# Substitutions in a minibinder against glycerate kinase

The target was glycerate kinase, or possibly one domain of it: MFDDVMKKIADFLENTPKDIYEFSIWLEDTLVDDYDAMAAEQPRATYLLGQEVPDICASAEPGMKAEEVAEFKRQLKVEYDKALLFVV

The starting binder: NKPSEVLEMTIEWRIKLLERLRKFLEELKEELEELEEEEDEDDEEEDEEDEEAKARLIKKIERLEEKIDRVEKALAKALEKKEEEEEED

The predicted pose of the binder on its target:
Amino acid sequence: MFDDVMKKIADFLENTPKDIYEFSIWLEDTLVDDYDAMAAEQPRATYLLGQEVPDICASAEPGMKAEEVAEFKRQLKVEYDKALLFVV
Amino acid sequence: NKPSEVLEMTIEWRIKLLERLRKFLEELKEELEELEEEEDEDDEEEDEEDEEAKARLIKKIERLEEKIDRVEKALAKALEKKEEEEEED
């Protein structure tokens, strides 16, 4: 579970779709619904993702401008990198 | 990490998430109320863009309410599990 989620985040950051809204919904819902399973595999990394990533996802809207998409990706990349440092 | 530590981390995370989601829901409902006040004051004519903006806000509120419900149910299950573990000590 955790590895799949991280891979999808990495794929998103590398190949960003035109509309990030569906990804943001998927990511936030995944963290809400699958947090327990992810934390069982990677307790500290999942905890770190859970601190900021839901808020980042909640800020996304349909039809965001390129500048807003770039900021979304920047924030998500920061949290992704932080989480990787604590993978066990 | 022990299962009980993971369970406590999950409970703390869900409590904090609910607080943020409920606050955000209040903000969205206030935004909707402001839009409805403008309709009442000015005129009966609205263009399609104004109606679409209101419809998007209503859907956002509905999705947020559903998310809150899912988190509340998950929190209740986590608390129930924590109580079972404490009884076995």
């Amino acid at each position: 579970m955790f590895d799949d989620v991280m891979k999808k985040i990495a794929d998103f950051l590398e190949n960003t779709p035109k509309d990030i809204y569906e990804f943001s919904i998927w990511l936030e819902d995944t963290l809400v619904d699958d947090y327990d399973a992810m934390a069982a595999e990677q307790p500290r990394a999942t905890y770190l993702l859970g601190q900021e990533v839901p808020d980042i996802c909640a800020s996304a809207e349909p039809g965001m401008k390129a500048e807003e998409v770039a900021e979304f990706k920047r924030q998500l990349k920061v949290e992704y990198d932080k989480a990787l440092l604590f993978v066990v | 990490n022990k299962p009980s530590e993971v369970l406590e981390m999950t409970i703390e995370w869900r409590i904090k998430l609910l607080e943020r989601l409920r606050k955000f829901l209040e903000e969205l409902k206030e935004e909707l109320e402001e839009l409805e006040e403008e309709e009442d004051e000015d005129d009966e004519e609205e263009d399609e863009e104004d109606e679409e903006a209101k419809a998007r806000l209503i859907k956002k509120i509905e999705r947020l309410e559903e998310k809150i419900d899912r988190v509340e149910k998950a929190l209740a299950k986590a608390l129930e599990k924590k109580e079972e573990e404490e009884e076995e000590d």

Every structure and outcome here was computed, and none was measured.

Candidate 1. Arg63Val changed the binder's second helix. The starting design, which served as the first template, had no reliable pose, so Arg63 had no assignable partners. Predicted affinity went down. The valine variant could not be placed reliably either, leaving no contacts to explain the drop.

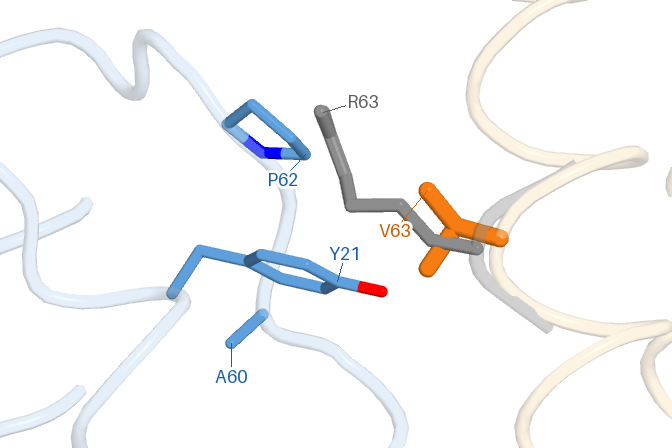
Arg63Val near target Tyr21, Ala60 and Pro62, with the old binder laid onto the new pose (old side chain gray, new one orange, target residues blue). Only one of the repeated predictions is pictured each time, with dashes for its possible hydrogen bonds; the discussion ignores those that don't recur across predictions.

Candidate 2. Arg70Tyr replaced another second-helix arginine, also without known partners, with an aromatic residue. Relative to the template, modelled affinity decreased. The pose remained uncertain, so the cause was unclear, and Arg70 stayed.

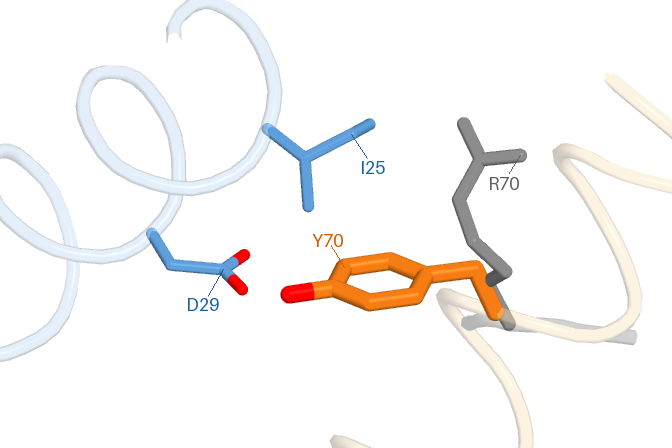
Arg70Tyr near target Ile25 and Asp29, with the old binder laid onto the new pose.

Candidate 3. Lys67Leu put a nonpolar side chain between those two positions, where the lysine's contacts were likewise unknown. The prediction was far better. The binder now had a credible pose, with Leu67 against the target's helical Glu28 and Val32. Leucine probably suited the greasy surface formed by that valine and the glutamate's carbon stem. This became the template.

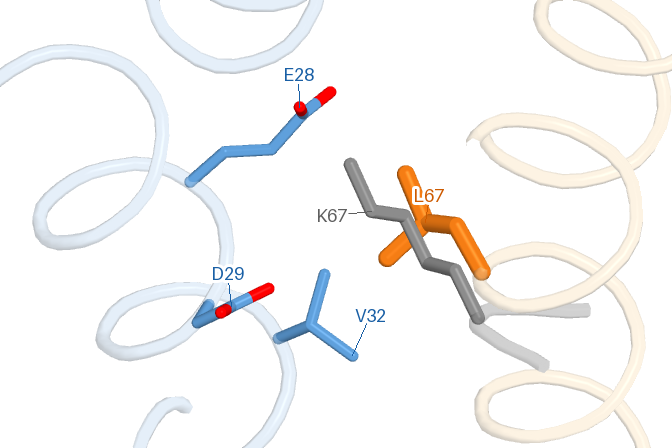
Lys67Leu beside target Glu28, Asp29 and Val32.

Candidate 4. Leu67Val shortened the side chain that had been resting on target Glu28 and Val32. Against the template, predicted binding was stronger. Val67 touched only Glu28 in this model, so added contact did not explain the gain, though a compact residue may have let the helices sit together more comfortably. The valine was carried forward.

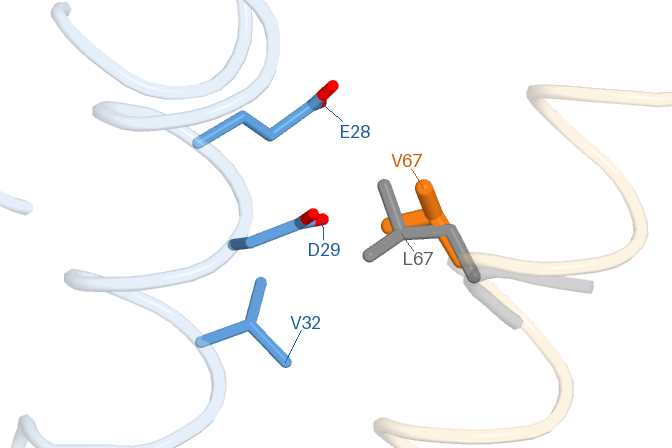
Leu67Val beside target Glu28, Asp29 and Val32.

Candidate 5. Thr10Val exchanged a hydroxyl for a methyl in the binder's first helix, where the threonine lay against target Tyr35 and Asp36. The substitution left predicted binding about as it was. Valine kept the same partners, suggesting that the shared branched shape mattered more than the hydroxyl. The template kept Thr10.

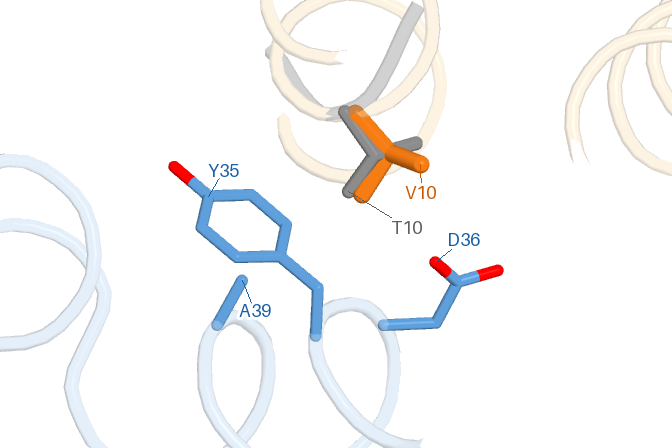
Thr10Val beside target Tyr35, Asp36 and Ala39.

Candidate 6. Leu17Asn and Phe24Met came together in the first helix. Leu17 had touched target Pro54, and Phe24 had covered Ala58 and Ser59. What followed was an impairment of modelled binding. Asn17 only grazed Val32 and Pro54, and Met24 retained just Ala58. Binder Arg20 gained a salt bridge to Glu28, but contacts shifted near the start of the helix, where Met9 left Tyr35 and Ala39. Poorer nonpolar coverage was a plausible cause, though neither substitution could be blamed individually.

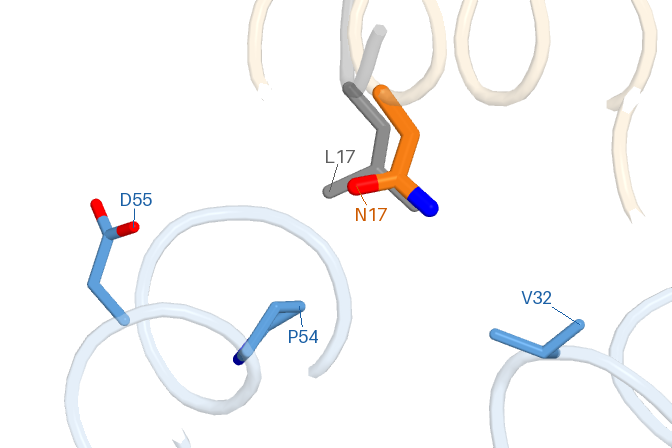
Leu17Asn beside target Val32, Pro54 and Asp55.

Candidate 7. Val6His introduced a polar ring early in the first helix, where valine had sat against the target's helical Ala39 and Ala40. Predicted affinity fell. His6 found no lasting partner, and binder Met9 lost touch with Tyr35, Ala39 and Pro43. The alanines' methyl groups probably offered histidine little, loosening this end of the helix.

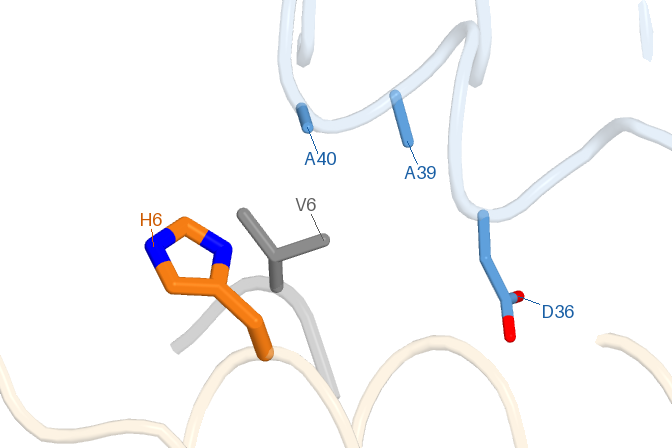
Val6His beside target Asp36, Ala39 and Ala40.

Candidate 8. Lys60Leu removed a charge from the second helix. The lysine had lain along target Ser59 and Glu61, where a helix gives way to a loop, hydrogen bonding to the serine's backbone and forming a salt bridge with the glutamate. Computed affinity decreased sharply from the template's level. The variant had no dependable pose. Leucine can make neither polar interaction, so the lysine had probably been an anchor.

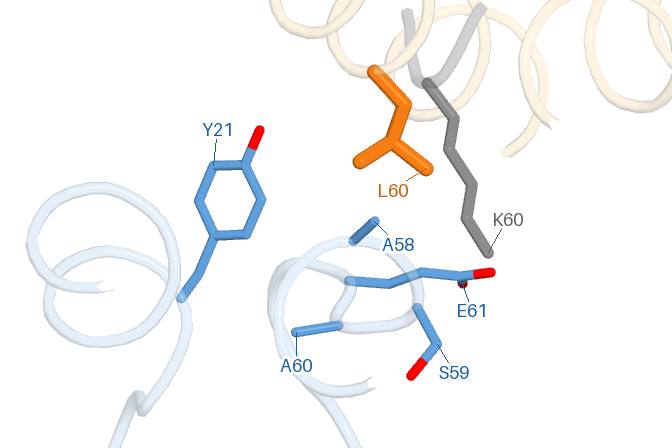
Lys60Leu near target Tyr21, Ala58, Ser59, Ala60 and Glu61.

Candidate 9. Leu21Gln altered a first-helix residue that had made no consistent contact with the target. In a word, the prediction was better. Gln21 brushed target Glu28, while binder Asn1 reached Pro43 and Phe24 slipped off Ser59. A polar amide may have suited the acidic surroundings, but these small shifts did not clearly explain the gain. This became the template.

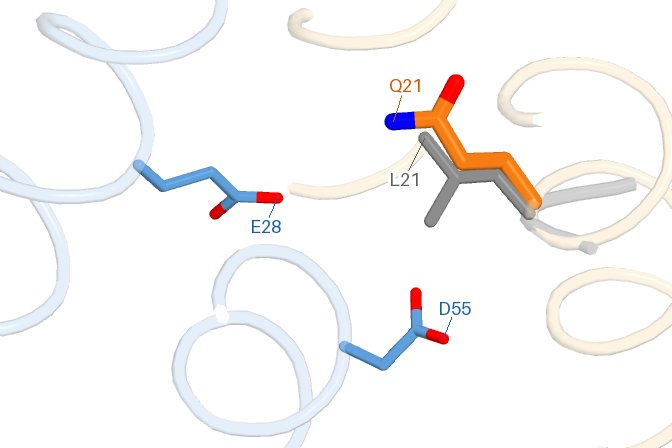
Leu21Gln near target Glu28 and Asp55.

Candidate 10. Lys59Arg and Val67Arg added arginines to the second helix. Lys59 had touched target Tyr21 and Pro62, and Val67 had touched Glu28. Predicted binding was weaker than the template's. Arg59 kept only Pro62, whereas Arg67 kept Glu28 and formed a salt bridge with Asp29. Elsewhere, binder Trp13 reached Val32 and Arg63 reached Ser24, but Phe24 left Ala58. The result was consistent with position 67 preferring a nonpolar residue, although the pairing left the cause open.

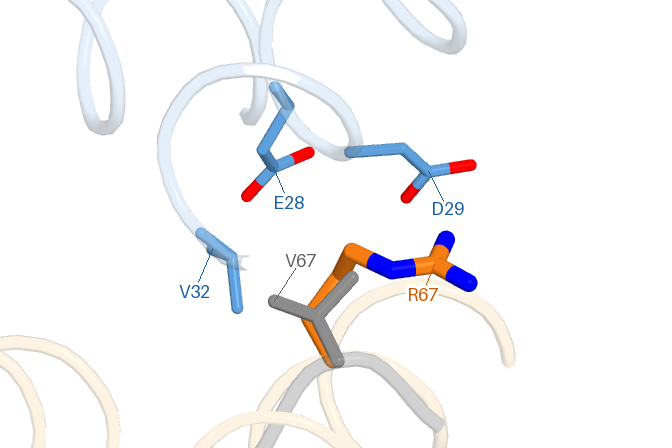
Val67Arg beside target Glu28, Asp29 and Val32.

Candidate 11. Val6Leu and Met9His changed neighboring turns of the first helix. Val6 had rested on target Ala39 and Ala40, and Met9 on Tyr35, Ala39, Pro43 and Tyr47. Together they boosted predicted binding. Leu6 still covered both alanines, while His9 lay against both tyrosines and hydrogen bonded to Tyr35. Binder Arg63 gained a salt bridge to Asp29, although Asn1, Arg14 and Lys59 lost contacts. A fuller nonpolar fit or the new hydrogen bond could have helped, but neither substitution was tested alone. Both entered the template.

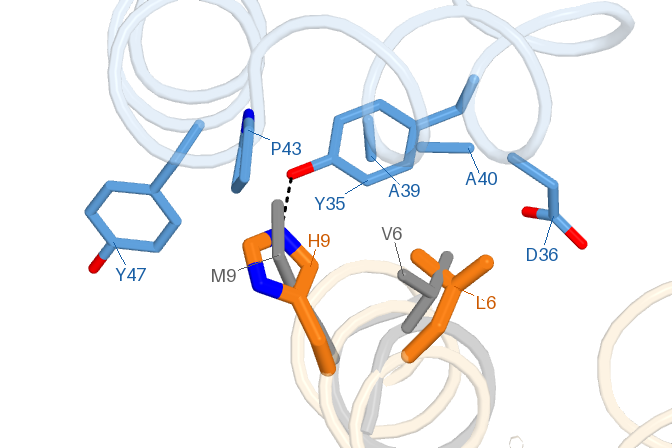
Met9His and Val6Leu beside target Tyr35, Asp36, Ala39, Ala40, Pro43 and Tyr47.

Candidate 12. Arg56Tyr replaced a second-helix residue that had formed a salt bridge with Glu61 in the target's loop. The modelled consequence was impaired binding. Tyr56 leaned on Glu61 and Pro62, but contact from a neutral ring apparently did not make up for the lost charge pair. Arg56 stayed.

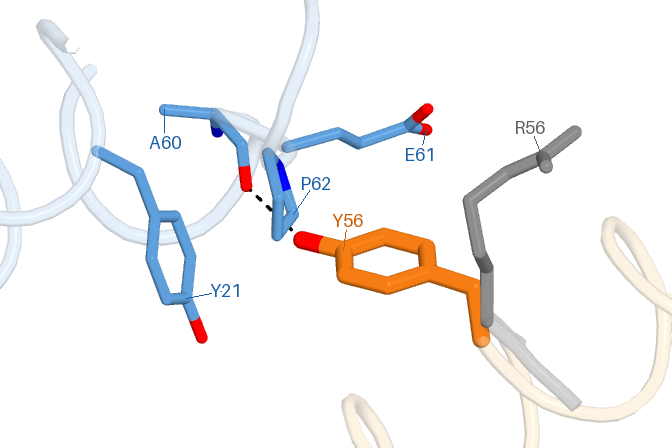
Arg56Tyr beside target Tyr21, Ala60, Glu61 and Pro62.

Candidate 13. Arg20Phe changed the middle of the first helix. The arginine had stretched along target Gln51 and Asp55, hydrogen bonding to the backbone of Gly50 and Gln51 and forming a salt bridge with Asp55. Predicted affinity dropped. Phe20 merely skimmed Asp55, though binder His9 reached Pro43 and Lys16 hydrogen bonded to Tyr47. The site probably needed a positively charged hydrogen bond donor, which phenylalanine could not supply.

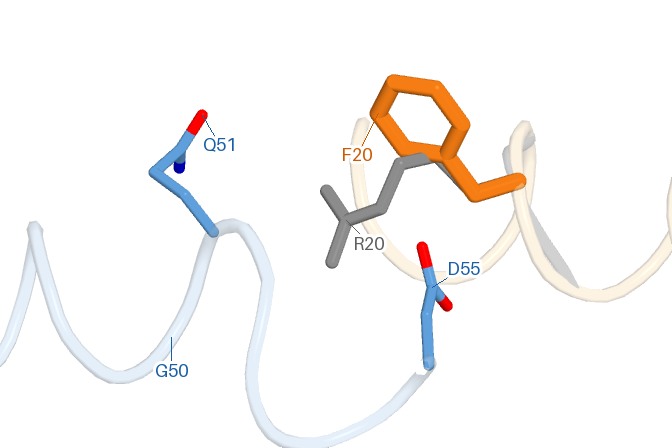
Arg20Phe beside target Gly50, Gln51 and Asp55.

Candidate 14. Arg56Tyr was combined with Val67Leu. In the template, Arg56 paired with target Glu61, and Val67 by now touched both Glu28 and Val32. Expected affinity decreased relative to that design. Tyr56 again met Glu61 and Pro62, and Leu67 kept valine's partners. Binder Arg20 and Lys60 lost their backbone hydrogen bonds to Gln51 and Ser59, respectively. Tyrosine at 56 and leucine at 67 had each trailed in earlier comparisons, so both may have contributed.

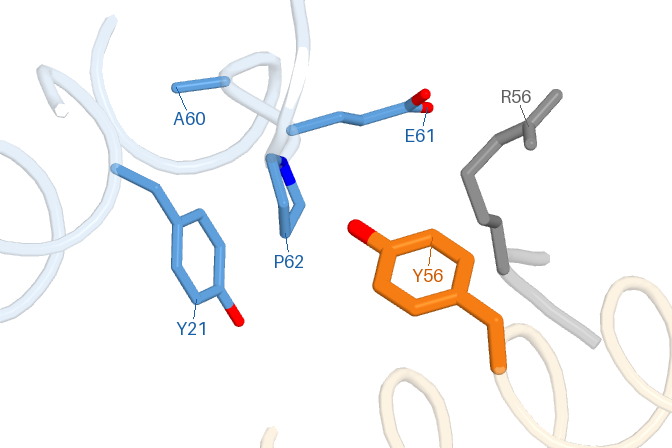
Arg56Tyr near target Tyr21, Ala60, Glu61 and Pro62.

Candidate 15. Trp13His put a smaller ring in the first helix, where tryptophan had nestled against target Tyr35 and Gly50 and hydrogen bonded to the glycine's backbone. The predicted result was much worse. The binder could no longer be placed reliably. Glycine's lack of a side chain leaves room for a large ring, and histidine was probably too small to fill that space while reaching the backbone.

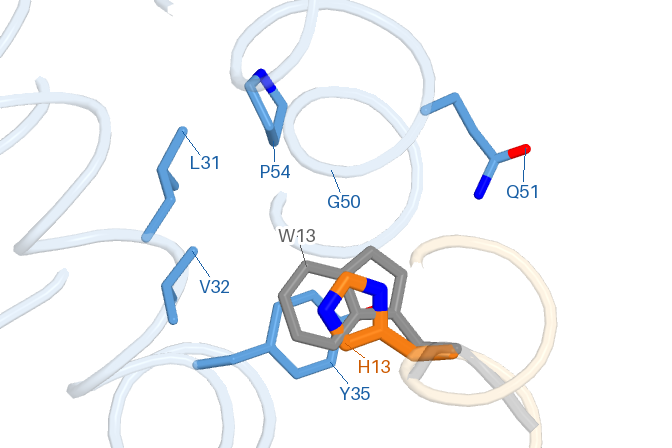
Trp13His near target Leu31, Val32, Tyr35, Gly50, Gln51 and Pro54, with the variant laid onto the earlier design's pose.

Candidate 16. Leu6Ile moved the branch point of the side chain covering target Ala39 and Ala40. Compared with the template, modelled binding was weaker. Ile6 made only glancing contact with the alanines, although binder Arg14 regained a hydrogen bond to the backbone of Val32. Valine had covered this patch too, so branching near the backbone was not enough to explain the loss. Isoleucine's particular shape may simply have fitted less well.

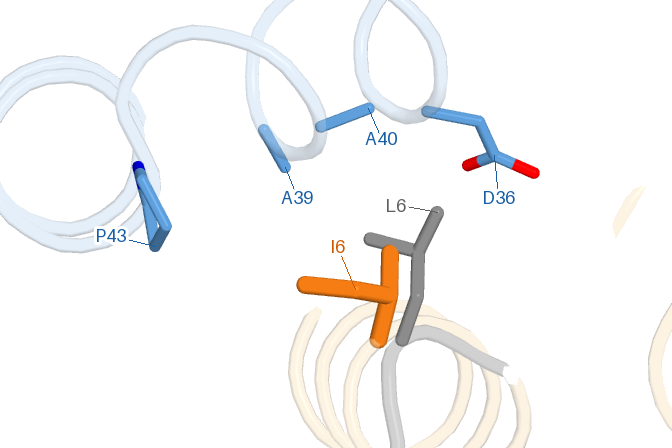
Leu6Ile beside target Asp36, Ala39, Ala40 and Pro43.

The best design overall was candidate 11, carrying Val6Leu, Met9His, Leu21Gln and Lys67Val. It had a confidently modelled interface and far better predicted binding than the start.

Its sequence: NKPSELLEHTIEWRIKLLERQRKFLEELKEELEELEEEEDEDDEEEDEEDEEAKARLIKKIERLEEVIDRVEKALAKALEKKEEEEEED

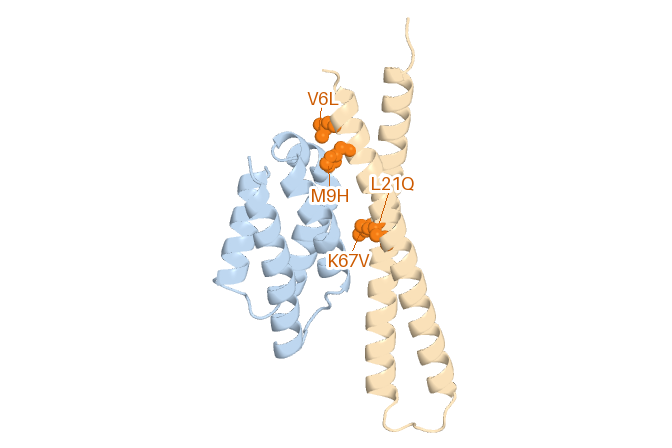
The whole final complex, with the target pale blue, the binder pale orange and the side chains that differ from the start as orange spheres.

For this target, the predictions favored nonpolar contacts flanked by positive charges. On the binder's first helix, that meant a large ring at 13, with tryptophan against target Tyr35 and Gly50, and arginine at 20 to engage Asp55 and the nearby backbone. Leucine at 6, over Ala39 and Ala40, did well together with histidine at 9, against Tyr35 and Tyr47. Position 10 accepted threonine or valine, and glutamine was preferred to leucine at 21. Leu17 and Phe24 appeared worth keeping, though they were only changed as a pair.

On the second helix, the predictions favored a compact nonpolar residue at 67, joining Val71 over target Val32. Basic residues met the surrounding acids: binder Lys60 and Arg56 paired with Glu61, Arg63 with Glu28 and Asp29, and Arg70 with Asp29 and Asp33. Arg14 on the first helix, never varied, did the same with Asp36.

The changes to avoid, by these predictions, were above all shrinking Trp13 to histidine and replacing Lys60 with leucine. Neutral replacements for Arg20 and Arg56 also fared worse, as did those for Arg63 and Arg70 before there was a reliable pose, and histidine or isoleucine at 6. Positive charge was not favored everywhere on this acidic surface, since at 67 the models preferred valine.